Reading the interface of a minibinder for a Halomonas peptidase C39-like protein

Target sequence: MNVPYYAQWETPSMIKDFLSKDAAPSQDPNWENSGAPSPEAYEKWSGHICGMACLKMALAYYTGTTFSLFHILNLAIQYGAYKESSGNIAGMIYAPAVNMLQQEFNITSKVLAPIAIDDVQQQWNDSRLFIASVHPSIRQTDTSPPARGGHLVLVTNITSKEITFHNPSGSDPASQINVTLEHHDFNRFFAQRGILLTG

Starting binder sequence: MTEKELIKIVLDILEMLANGEQINLSPEEAKNPKYQAVVKALQEGAKEVKEKPGVPKYDIVQKHLDVYKKNPKIVEDIFKNLGS

Predicted structure:
């Protein structure tokens, strides 16, 4: 399965600095490629849009078209997959995102919540992608996460032994692209929910 | 945060819960009595939003407003963690 990698920030080599706050996302020299109307809008949203990056990768895989992060985000807001209230951002909200995928892109998907990773495996084939909710500490796989969920990764393959995924906020190539974990390690971070895409 | 802003956040949470979203708490949050009280109030409000479409949502929020006002950071934390 050859799924292209796109991060939630346009310069993946700077993600470490954005996460540590050594640089602001508005300083990303490639922020305009996101389709954001300003560097301020890019900075406001880019840390919240791991789901949009997962959809950008999935849409490129299924359709051959690369949509910008903010193109997808603007639709997601219109469908209610993100909400903003008093400076607080909530999302990605799954059911509206599934509706958006069907209506705007003719991509079939379904919410799986609760779901065990073994049950996703049982329905897995080469046309499947799974947007999985995980704790962001999955970037450092030898940790014990304090909770599950809060971040989205794109699962590109599931075997009886291993799960392979792209992480939109990985801090280096080893934690960004084709990250591969055994089931028990993945399960320490996995919130047992996500979106299964069928194409 | 003003009372008006708090009510807006609660209204959004109730709509999302009534549409099938779920509140996700860490193990530590789930044991916290203040989180338990806010979650209970939100779940009861969401049930009423879904089952009683003729009741103004503002009135539904008012029934538990004292719980939300005592715990505005918890209300914000719950809102931020919906989705993903």
């Amino acid at each position: 399965m050859n799924v292209p990698y796109y991060a939630q920030w346009e310069t993946p080599s700077m993600i470490k600095d954005f996460l540590s706050k050594d640089a602001a996302p508005s300083q990303d020299p490639n922020w305009e490629n996101s389709g954001a109307p300003s560097p301020e809008a890019y900075e406001k949203w880019s840390g919240h849009i791991c789901g949009m990056a997962c959809l950008k990768m999935a849409l490129a895989y299924y359709t051959g078209t690369t949509f910008s992060l903010f193109h997808i985000l603007n639709l997601a807001i219109q469908y209610g997959a993100y909400k903003e209230s008093s400076g607080n951002i909530a999302g990605m909200i799954y059911a509206p995102a599934v509706n958006m995928l069907q209506q705007e892109f003719n991509i079939t998907s379904k919410v799986l919540a609760p779901i065990a990773i073994d049950d996703v495996q049982q329905q897995w084939n080469d046309s499947r992608l799974f947007i999985a909710s995980v704790h962001p500490s999955i970037r450092q796989t030898d940790t014990s996460p304090p909770a599950r969920g809060g971040h989205l990764v794109l699962v590109t393959n599931i075997t009886s032994k291993e799960i392979t995924f792209h992480n939109p906020s990985g801090s280096d190539p080893a934690s960004q692209i084709n990250v591969t974990l055994e089931h028990h390690d993945f399960n320490r971070f996995f919130a047992q929910r996500g979106i299964l895409l069928t194409g | 945060m003003t009372e008006k802003e708090l009510i807006k956040i609660v209204l959004d949470i109730l709509e999302m819960l009534a549409n099938g979203e779920q509140i996700n708490l860490s193990p530590e949050e789930a044991k916290n009595p203040k989180y338990q009280a806010v979650v209970k109030a939100l779940q009861e409000g969401a049930k009423e939003v879904k089952e009683k479409p003729g009741v103004p949502k503002y009135d539904i929020v008012q029934k538990h407003l004292d719980v939300y006002k005592k715990n505005p950071k918890i209300v914000e934390d719950i809102f931020k963690n919906l989705g993903s």

The target is a peptidase C39-like domain-containing protein from Halomonas, and the binder is an 84-residue helical miniprotein. The site includes target strands spanning K83 to A90, the G91 to I93 loop and a helix beginning at Y94, along with V111, P114, S133, G149 to L152 and R193.

Every structure and outcome here comes from prediction, with no affinity measured. Each variant is compared with the parent sequence, the best design so far, and mutations always refer to the binder.

Problem: What does N19G+L65I, in helices 1 and 4, do?

Solution: Computed binding goes up, and this becomes the parent sequence. Neither original residue has a steady target contact; G19 now grazes target A95, while I65 stays clear. Binder M16 gains packing on target A90, and binder E21 a hydrogen bond to the backbone of target Y94. Glycine may let this region settle closer, but neither mutation is tested alone.

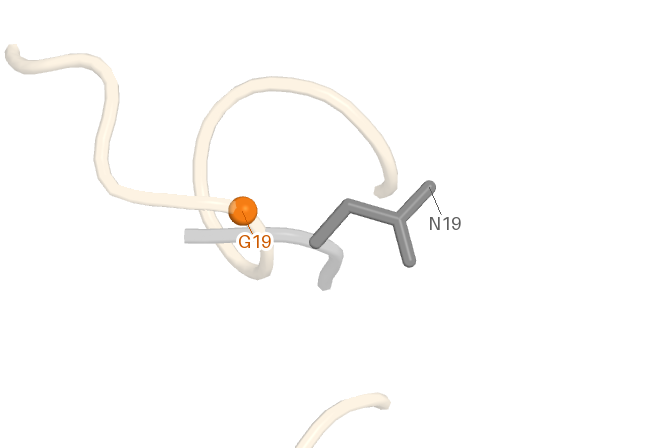
N19G, with old side chains gray, new ones orange and target residues blue in the close-ups, though none is near enough to appear here. Here and below, any dashes link polar atoms that lie close in one sampled model; the description keeps to bonds found in a majority of the models.

Problem: How does E21S+L82I, in a loop and helix 5, fare?

Solution: Computed binding goes down, and the parent sequence stays. Binder E21 lies against target I93 and bonds to Y94, while binder L82 pairs its backbone with target G91. The variant has no reliable placement. Serine may be too short, or branched isoleucine may disturb the backbone pairing.

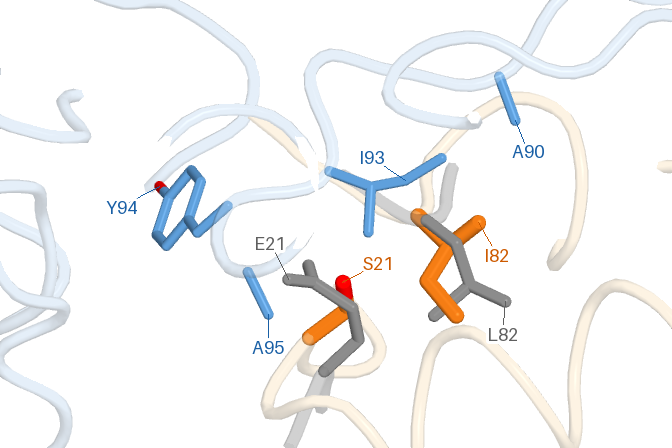
E21S+L82I with target A90, I93, Y94 and A95.

Problem: What follows from the loop mutation N24S?

Solution: Computed binding holds about level, so the mutation is not kept. Asparagine hydrogen-bonds to target R193, which the shorter serine only brushes. That bond appears to contribute little.

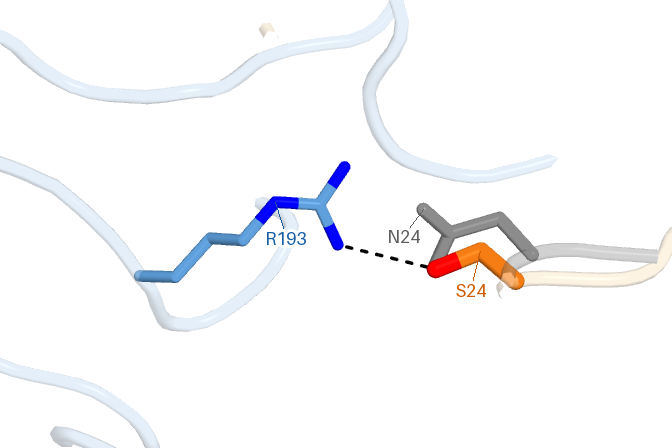
N24S beside target R193.

Problem: What about S84V, at the binder's C-terminus?

Solution: There is little change in computed binding, and serine stays. Valine gives up hydrogen bonds to target G91, M92 and Y94, but keeps backbone bonds to S133 and R193 and packing on G150. Binder M16 also leaves target A90. Binder G83 takes over the bond to target Y94, which may offset the losses.

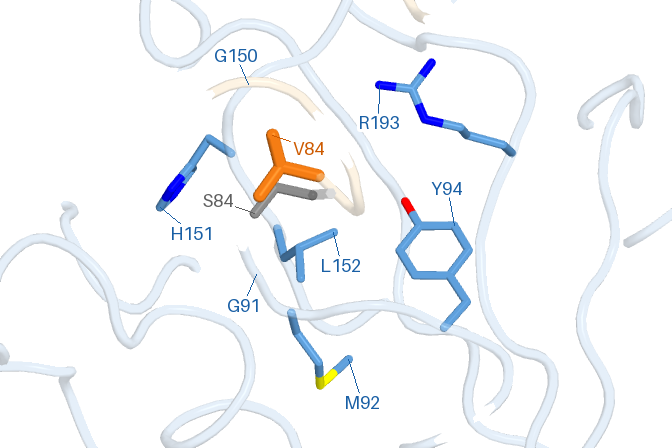
S84V among target G91, M92, Y94, G150 and R193.

Problem: How does M16I in helix 1 affect the design?

Solution: Computed binding goes up sharply, giving a new parent sequence. Methionine rests on target K83, A90 and I93; isoleucine keeps K83 and I93, and binder E21 gains packing on target Y94. The contacts hardly explain so large a gain. Perhaps the less flexible isoleucine pays a smaller price for being held still.

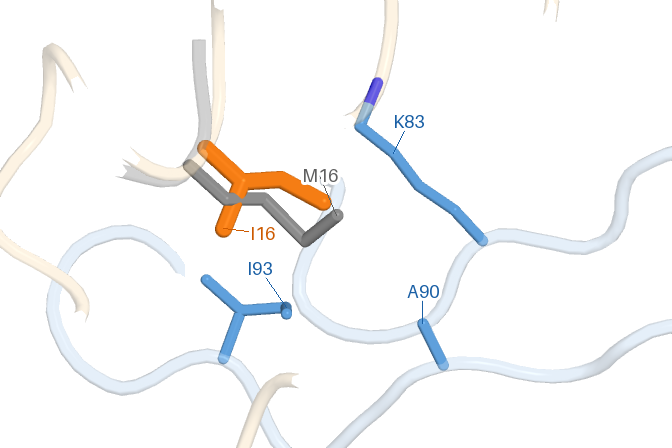
M16I with target K83, A90 and I93.

Problem: What happens when E21Y puts an aromatic ring in the loop?

Solution: Computed binding goes far down, so glutamate is retained. Tyrosine trades packing on target I93 and Y94, and the Y94 backbone bond, for packing and a hydrogen bond with R193. Binder K8 also gains a bond to the backbone of target E84. The new contacts seem a poor substitute for a carboxylate, which suits the exposed backbone at the start of a helix.

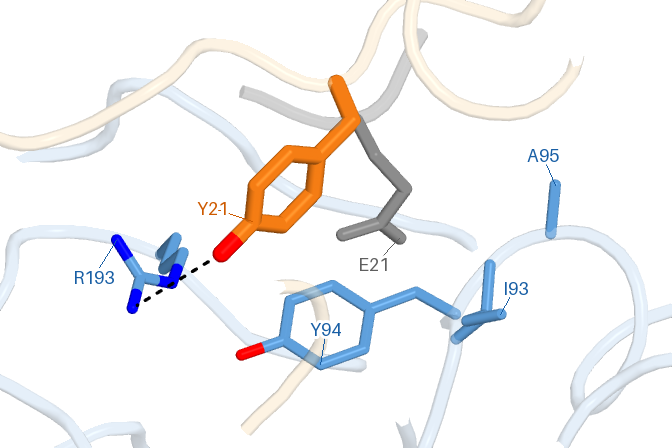
E21Y with target I93, Y94, A95 and R193.

Problem: Where does E21K+K80H, in the loop and helix 5, lead?

Solution: Computed binding drops steeply, and the variant is set aside. In the parent, binder E21 engages target I93 and Y94, and binder K80 leans on target N88. The variant cannot be placed with confidence, and either mutation could be responsible.

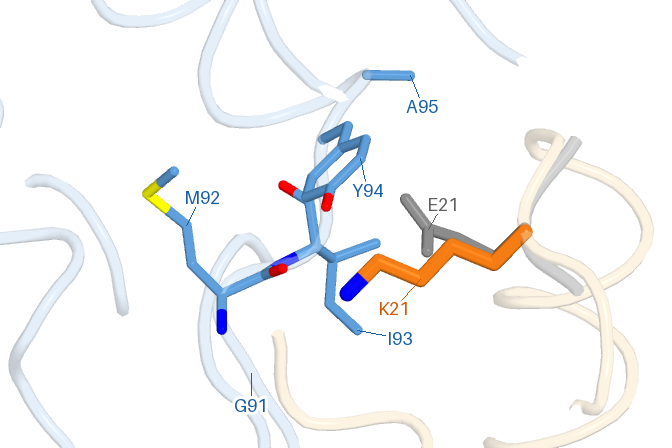
E21K overlaid on the parent pose, with target G91 to A95.

Problem: And what does E21K do alone?

Solution: Again computed binding goes far down, with no dependable pose, and the parent stands. This mutation is therefore enough without K80H. Lysine reverses the charge and cannot accept a hydrogen bond from the target Y94 backbone, a plausible cause.

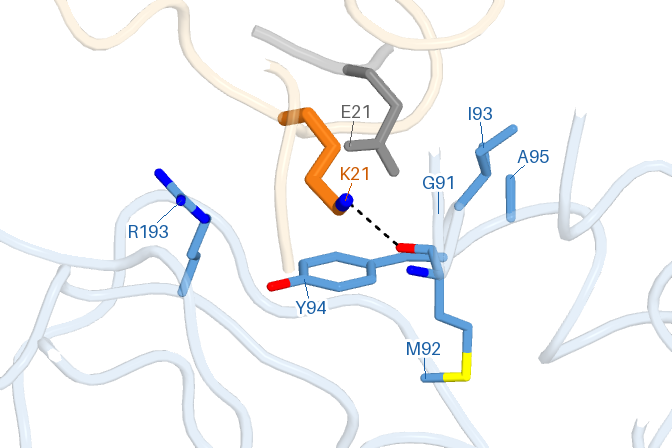
E21K with target G91 to A95 and R193.

Problem: How does E21D+F79W, a shorter acid in the loop and a larger ring in helix 5, compare?

Solution: Computed binding goes down heavily, and neither mutation is kept. Aspartate holds target Y94 but loses I93. Tryptophan keeps phenylalanine's contacts with target K83, S85, N88, I89 and A90 and adds E84. Binder E15 loses a salt bridge to target K83, and binder S84 swaps a backbone bond from target Y94 to G150. Shorter reach or added bulk could be at fault.

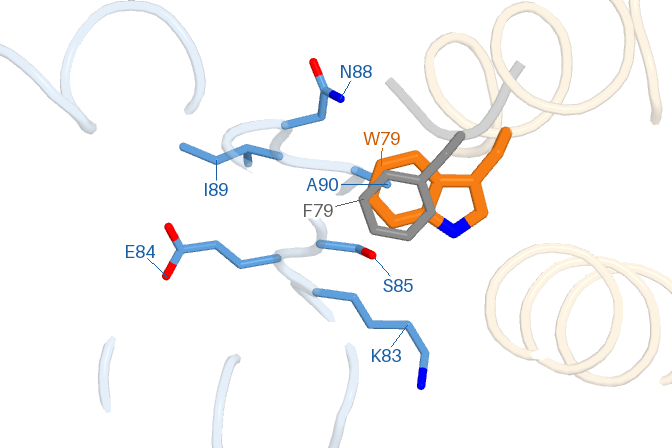
F79W with target K83 to S85 and N88 to A90.

Problem: What is the effect of F79N?

Solution: It sends computed binding far down and is discarded. Phenylalanine covers the target strands between K83 and A90, whereas asparagine yields no trustworthy pose. A small polar amide probably cannot replace that broad nonpolar face.

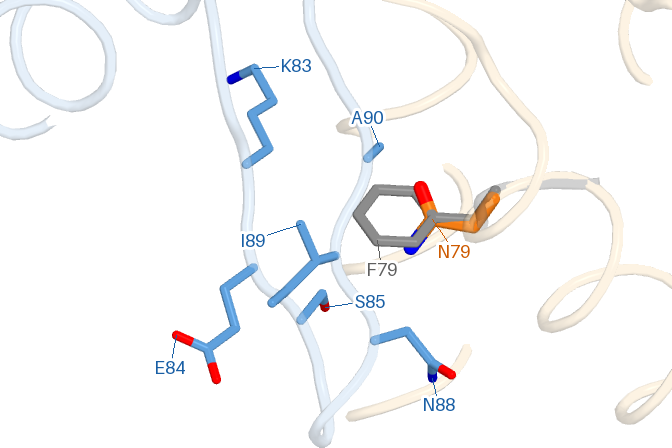
F79N overlaid on the parent pose, with target K83 to S85 and N88 to A90.

Problem: What comes of K8R+I16M, both in helix 1?

Solution: Computed binding falls a long way, leaving the parent in place. Lysine and arginine both merely skim target S85, and methionine still meets K83 and I93. However, binder E21 loses its packing on target Y94, and a backbone bond of binder S84 moves from target Y94 to G150. The earlier M16I result points to the reversal as the likely cause, though K8R may contribute.

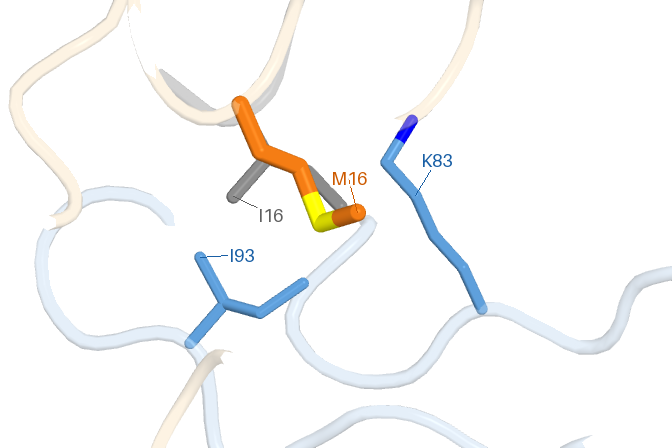
I16M with target K83 and I93.

Problem: What if F79G removes that position's side chain?

Solution: Computed binding goes down sharply, and phenylalanine stays. No reliable pose emerges. Glycine offers nothing to lay across the target strands and may also loosen helix 5.

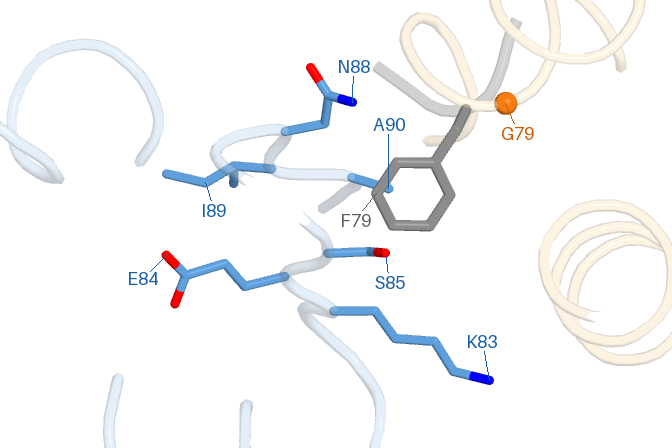
F79G with target K83 to S85 and N88 to A90.

Problem: How does the design respond to E76A in helix 5?

Solution: Computed binding is essentially unchanged, and the parent is retained. Glutamate's hydrogen bond to target N88 gives way to a faint touch from alanine, suggesting that the bond is dispensable.

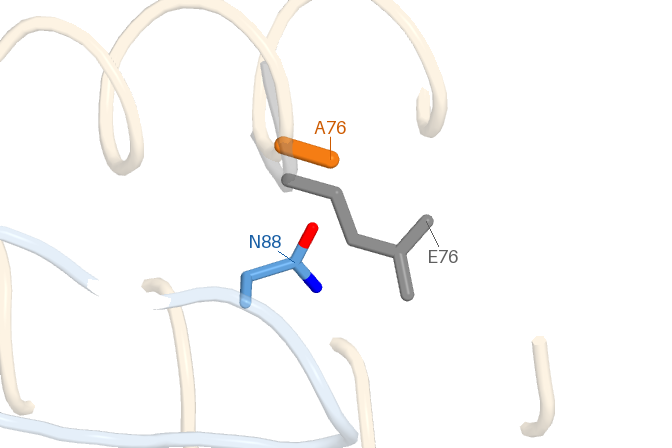
E76A beside target N88.

Problem: What does F79I+L82G, both in helix 5, produce?

Solution: Computed binding stays about the same, and the variant is not adopted. The binder takes a different pose. Its residue 79 leaves the K83 to A90 strands to rest on target P114, with a backbone bond to R193, and its residue 82 switches backbone partner from target G91 to Y94. The new arrangement may compensate for the missing ring.

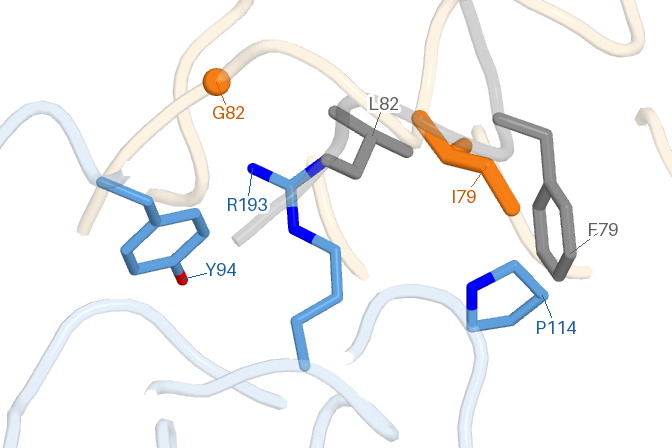
F79I+L82G with target Y94, P114 and R193, the parent overlaid on the new pose.

Problem: How does E76W+F79V, a turn apart on helix 5, perform?

Solution: Computed binding goes up, and this variant becomes the parent sequence. The pose shifts. Where E76 only bonded to target N88, W76 covers target K83, E84, S85, N88, I89 and A90, largely the patch binder F79 occupied, while V79 just brushes target I93. Binder M1 and E5 gain hydrogen bonds to target S86 and S85, respectively. Binder I16 moves from target K83 and I93 to A95, and binder E15 loses its salt bridge. Tryptophan seems to inherit the aromatic role, though neither mutation is isolated.

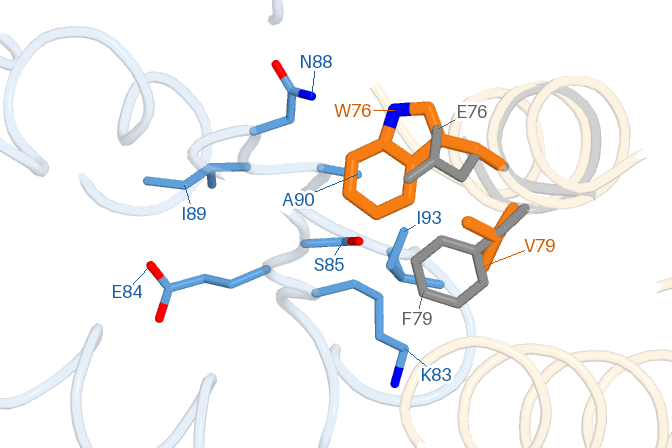
E76W+F79V with target K83 to S85, N88 to A90 and I93, the previous parent overlaid on the new pose.

Problem: What results from K34E+S84K, in helix 3 and at the C-terminus?

Solution: Computed binding goes far down, so both are dropped. Binder residue 34 has no steady target contact in either form. K84 keeps serine's hydrogen bonds, adds one to the backbone of target H48, and gains packing on C50, G91, G150 and H151. These contacts do not explain the fall; burying a charge may be costly, or K34E may act indirectly.

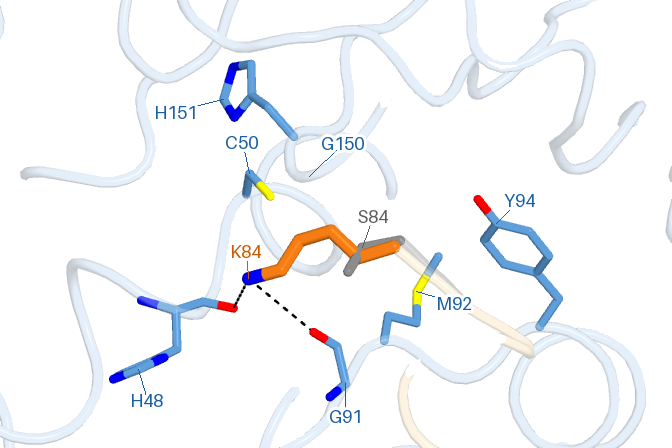
S84K among target H48, C50, G91, M92, G150 and H151.

Problem: What about E21M+L82N, in the loop and helix 5?

Solution: A large drop in computed binding leaves the parent unchanged. Methionine lies against target V111, as glutamate does in this pose. N82 loses leucine's backbone bond to target Y94 and only grazes I93 and Y94, while binder V79 settles onto target I93. The lost bond may matter, as may the lost charge.

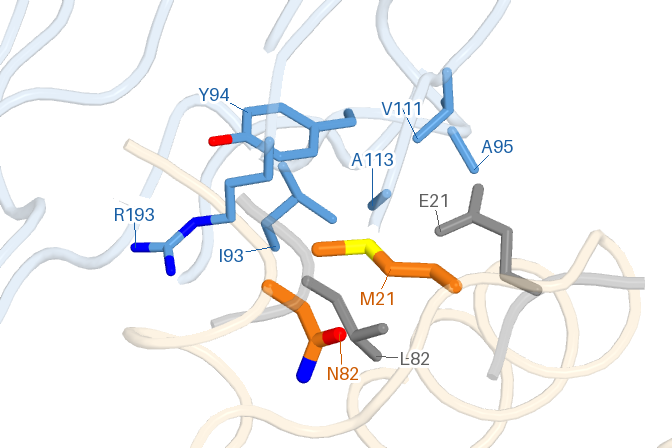
E21M+L82N with target I93, Y94, A95, V111, A113 and R193.

Problem: How does E5P+K80H, in helices 1 and 5, turn out?

Solution: Computed binding goes down steeply, and the variant is rejected. In the parent, binder E5 packs and hydrogen-bonds with target S85, and binder K80 rests on target A90. The variant has no convincing placement. Proline cannot make that side-chain bond and may distort the helix, but K80H is never tested alone.

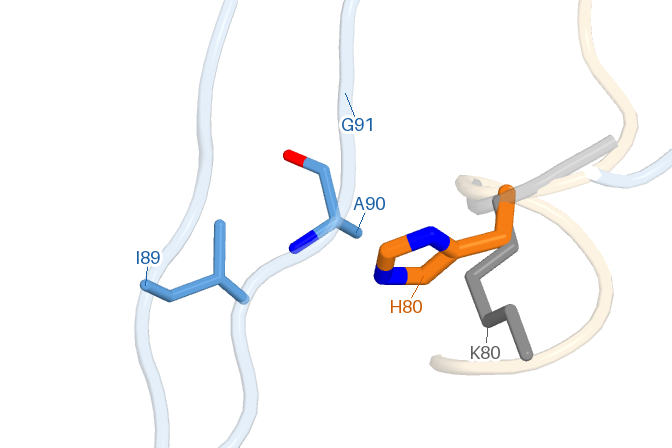
K80H overlaid on the parent pose, with target I89, A90 and G91.

The best design carries M16I+N19G+L65I+E76W+F79V. Its computed binding is far above that of the start, and its interface is predicted with confidence.

Final sequence: MTEKELIKIVLDILEILAGGEQINLSPEEAKNPKYQAVVKALQEGAKEVKEKPGVPKYDIVQKHIDVYKKNPKIVWDIVKNLGS

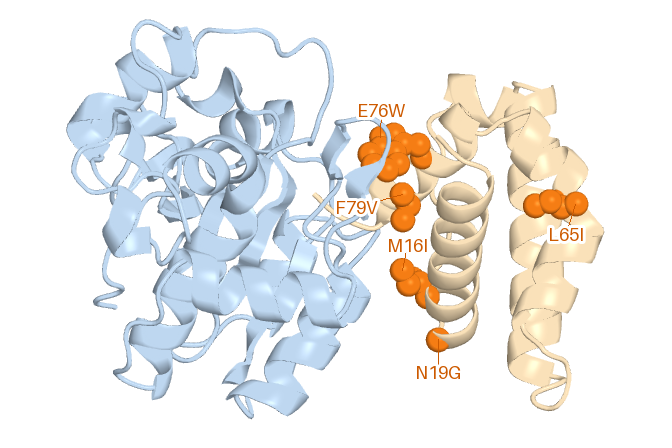
The final complex, with the target pale blue, the binder pale orange and side chains that differ from the start as orange spheres.

The predictions favor an aromatic side chain across the target's K83 to A90 strands, supplied by binder F79 or, after the shift, W76. They prefer isoleucine to methionine at binder position 16 and favor glutamate at 21, residues that end up against target A95 and V111. Binder E5 and D12 add a hydrogen bond to target S85 and a salt bridge to target K83. The binder's tail, L82 to S84, bonds mostly through its backbone to target G91, M92, Y94, S133, G150 and R193, and a small last residue appears sufficient.

In the earlier pose, the predictions tolerate losing the side-chain hydrogen bonds of binder N24 and E76, but disfavor lysine or tyrosine at 21 and asparagine or glycine at 79. Proline at 5, histidine at 80, asparagine at 82 and lysine at 84 also look worth avoiding, though each is seen only alongside another mutation.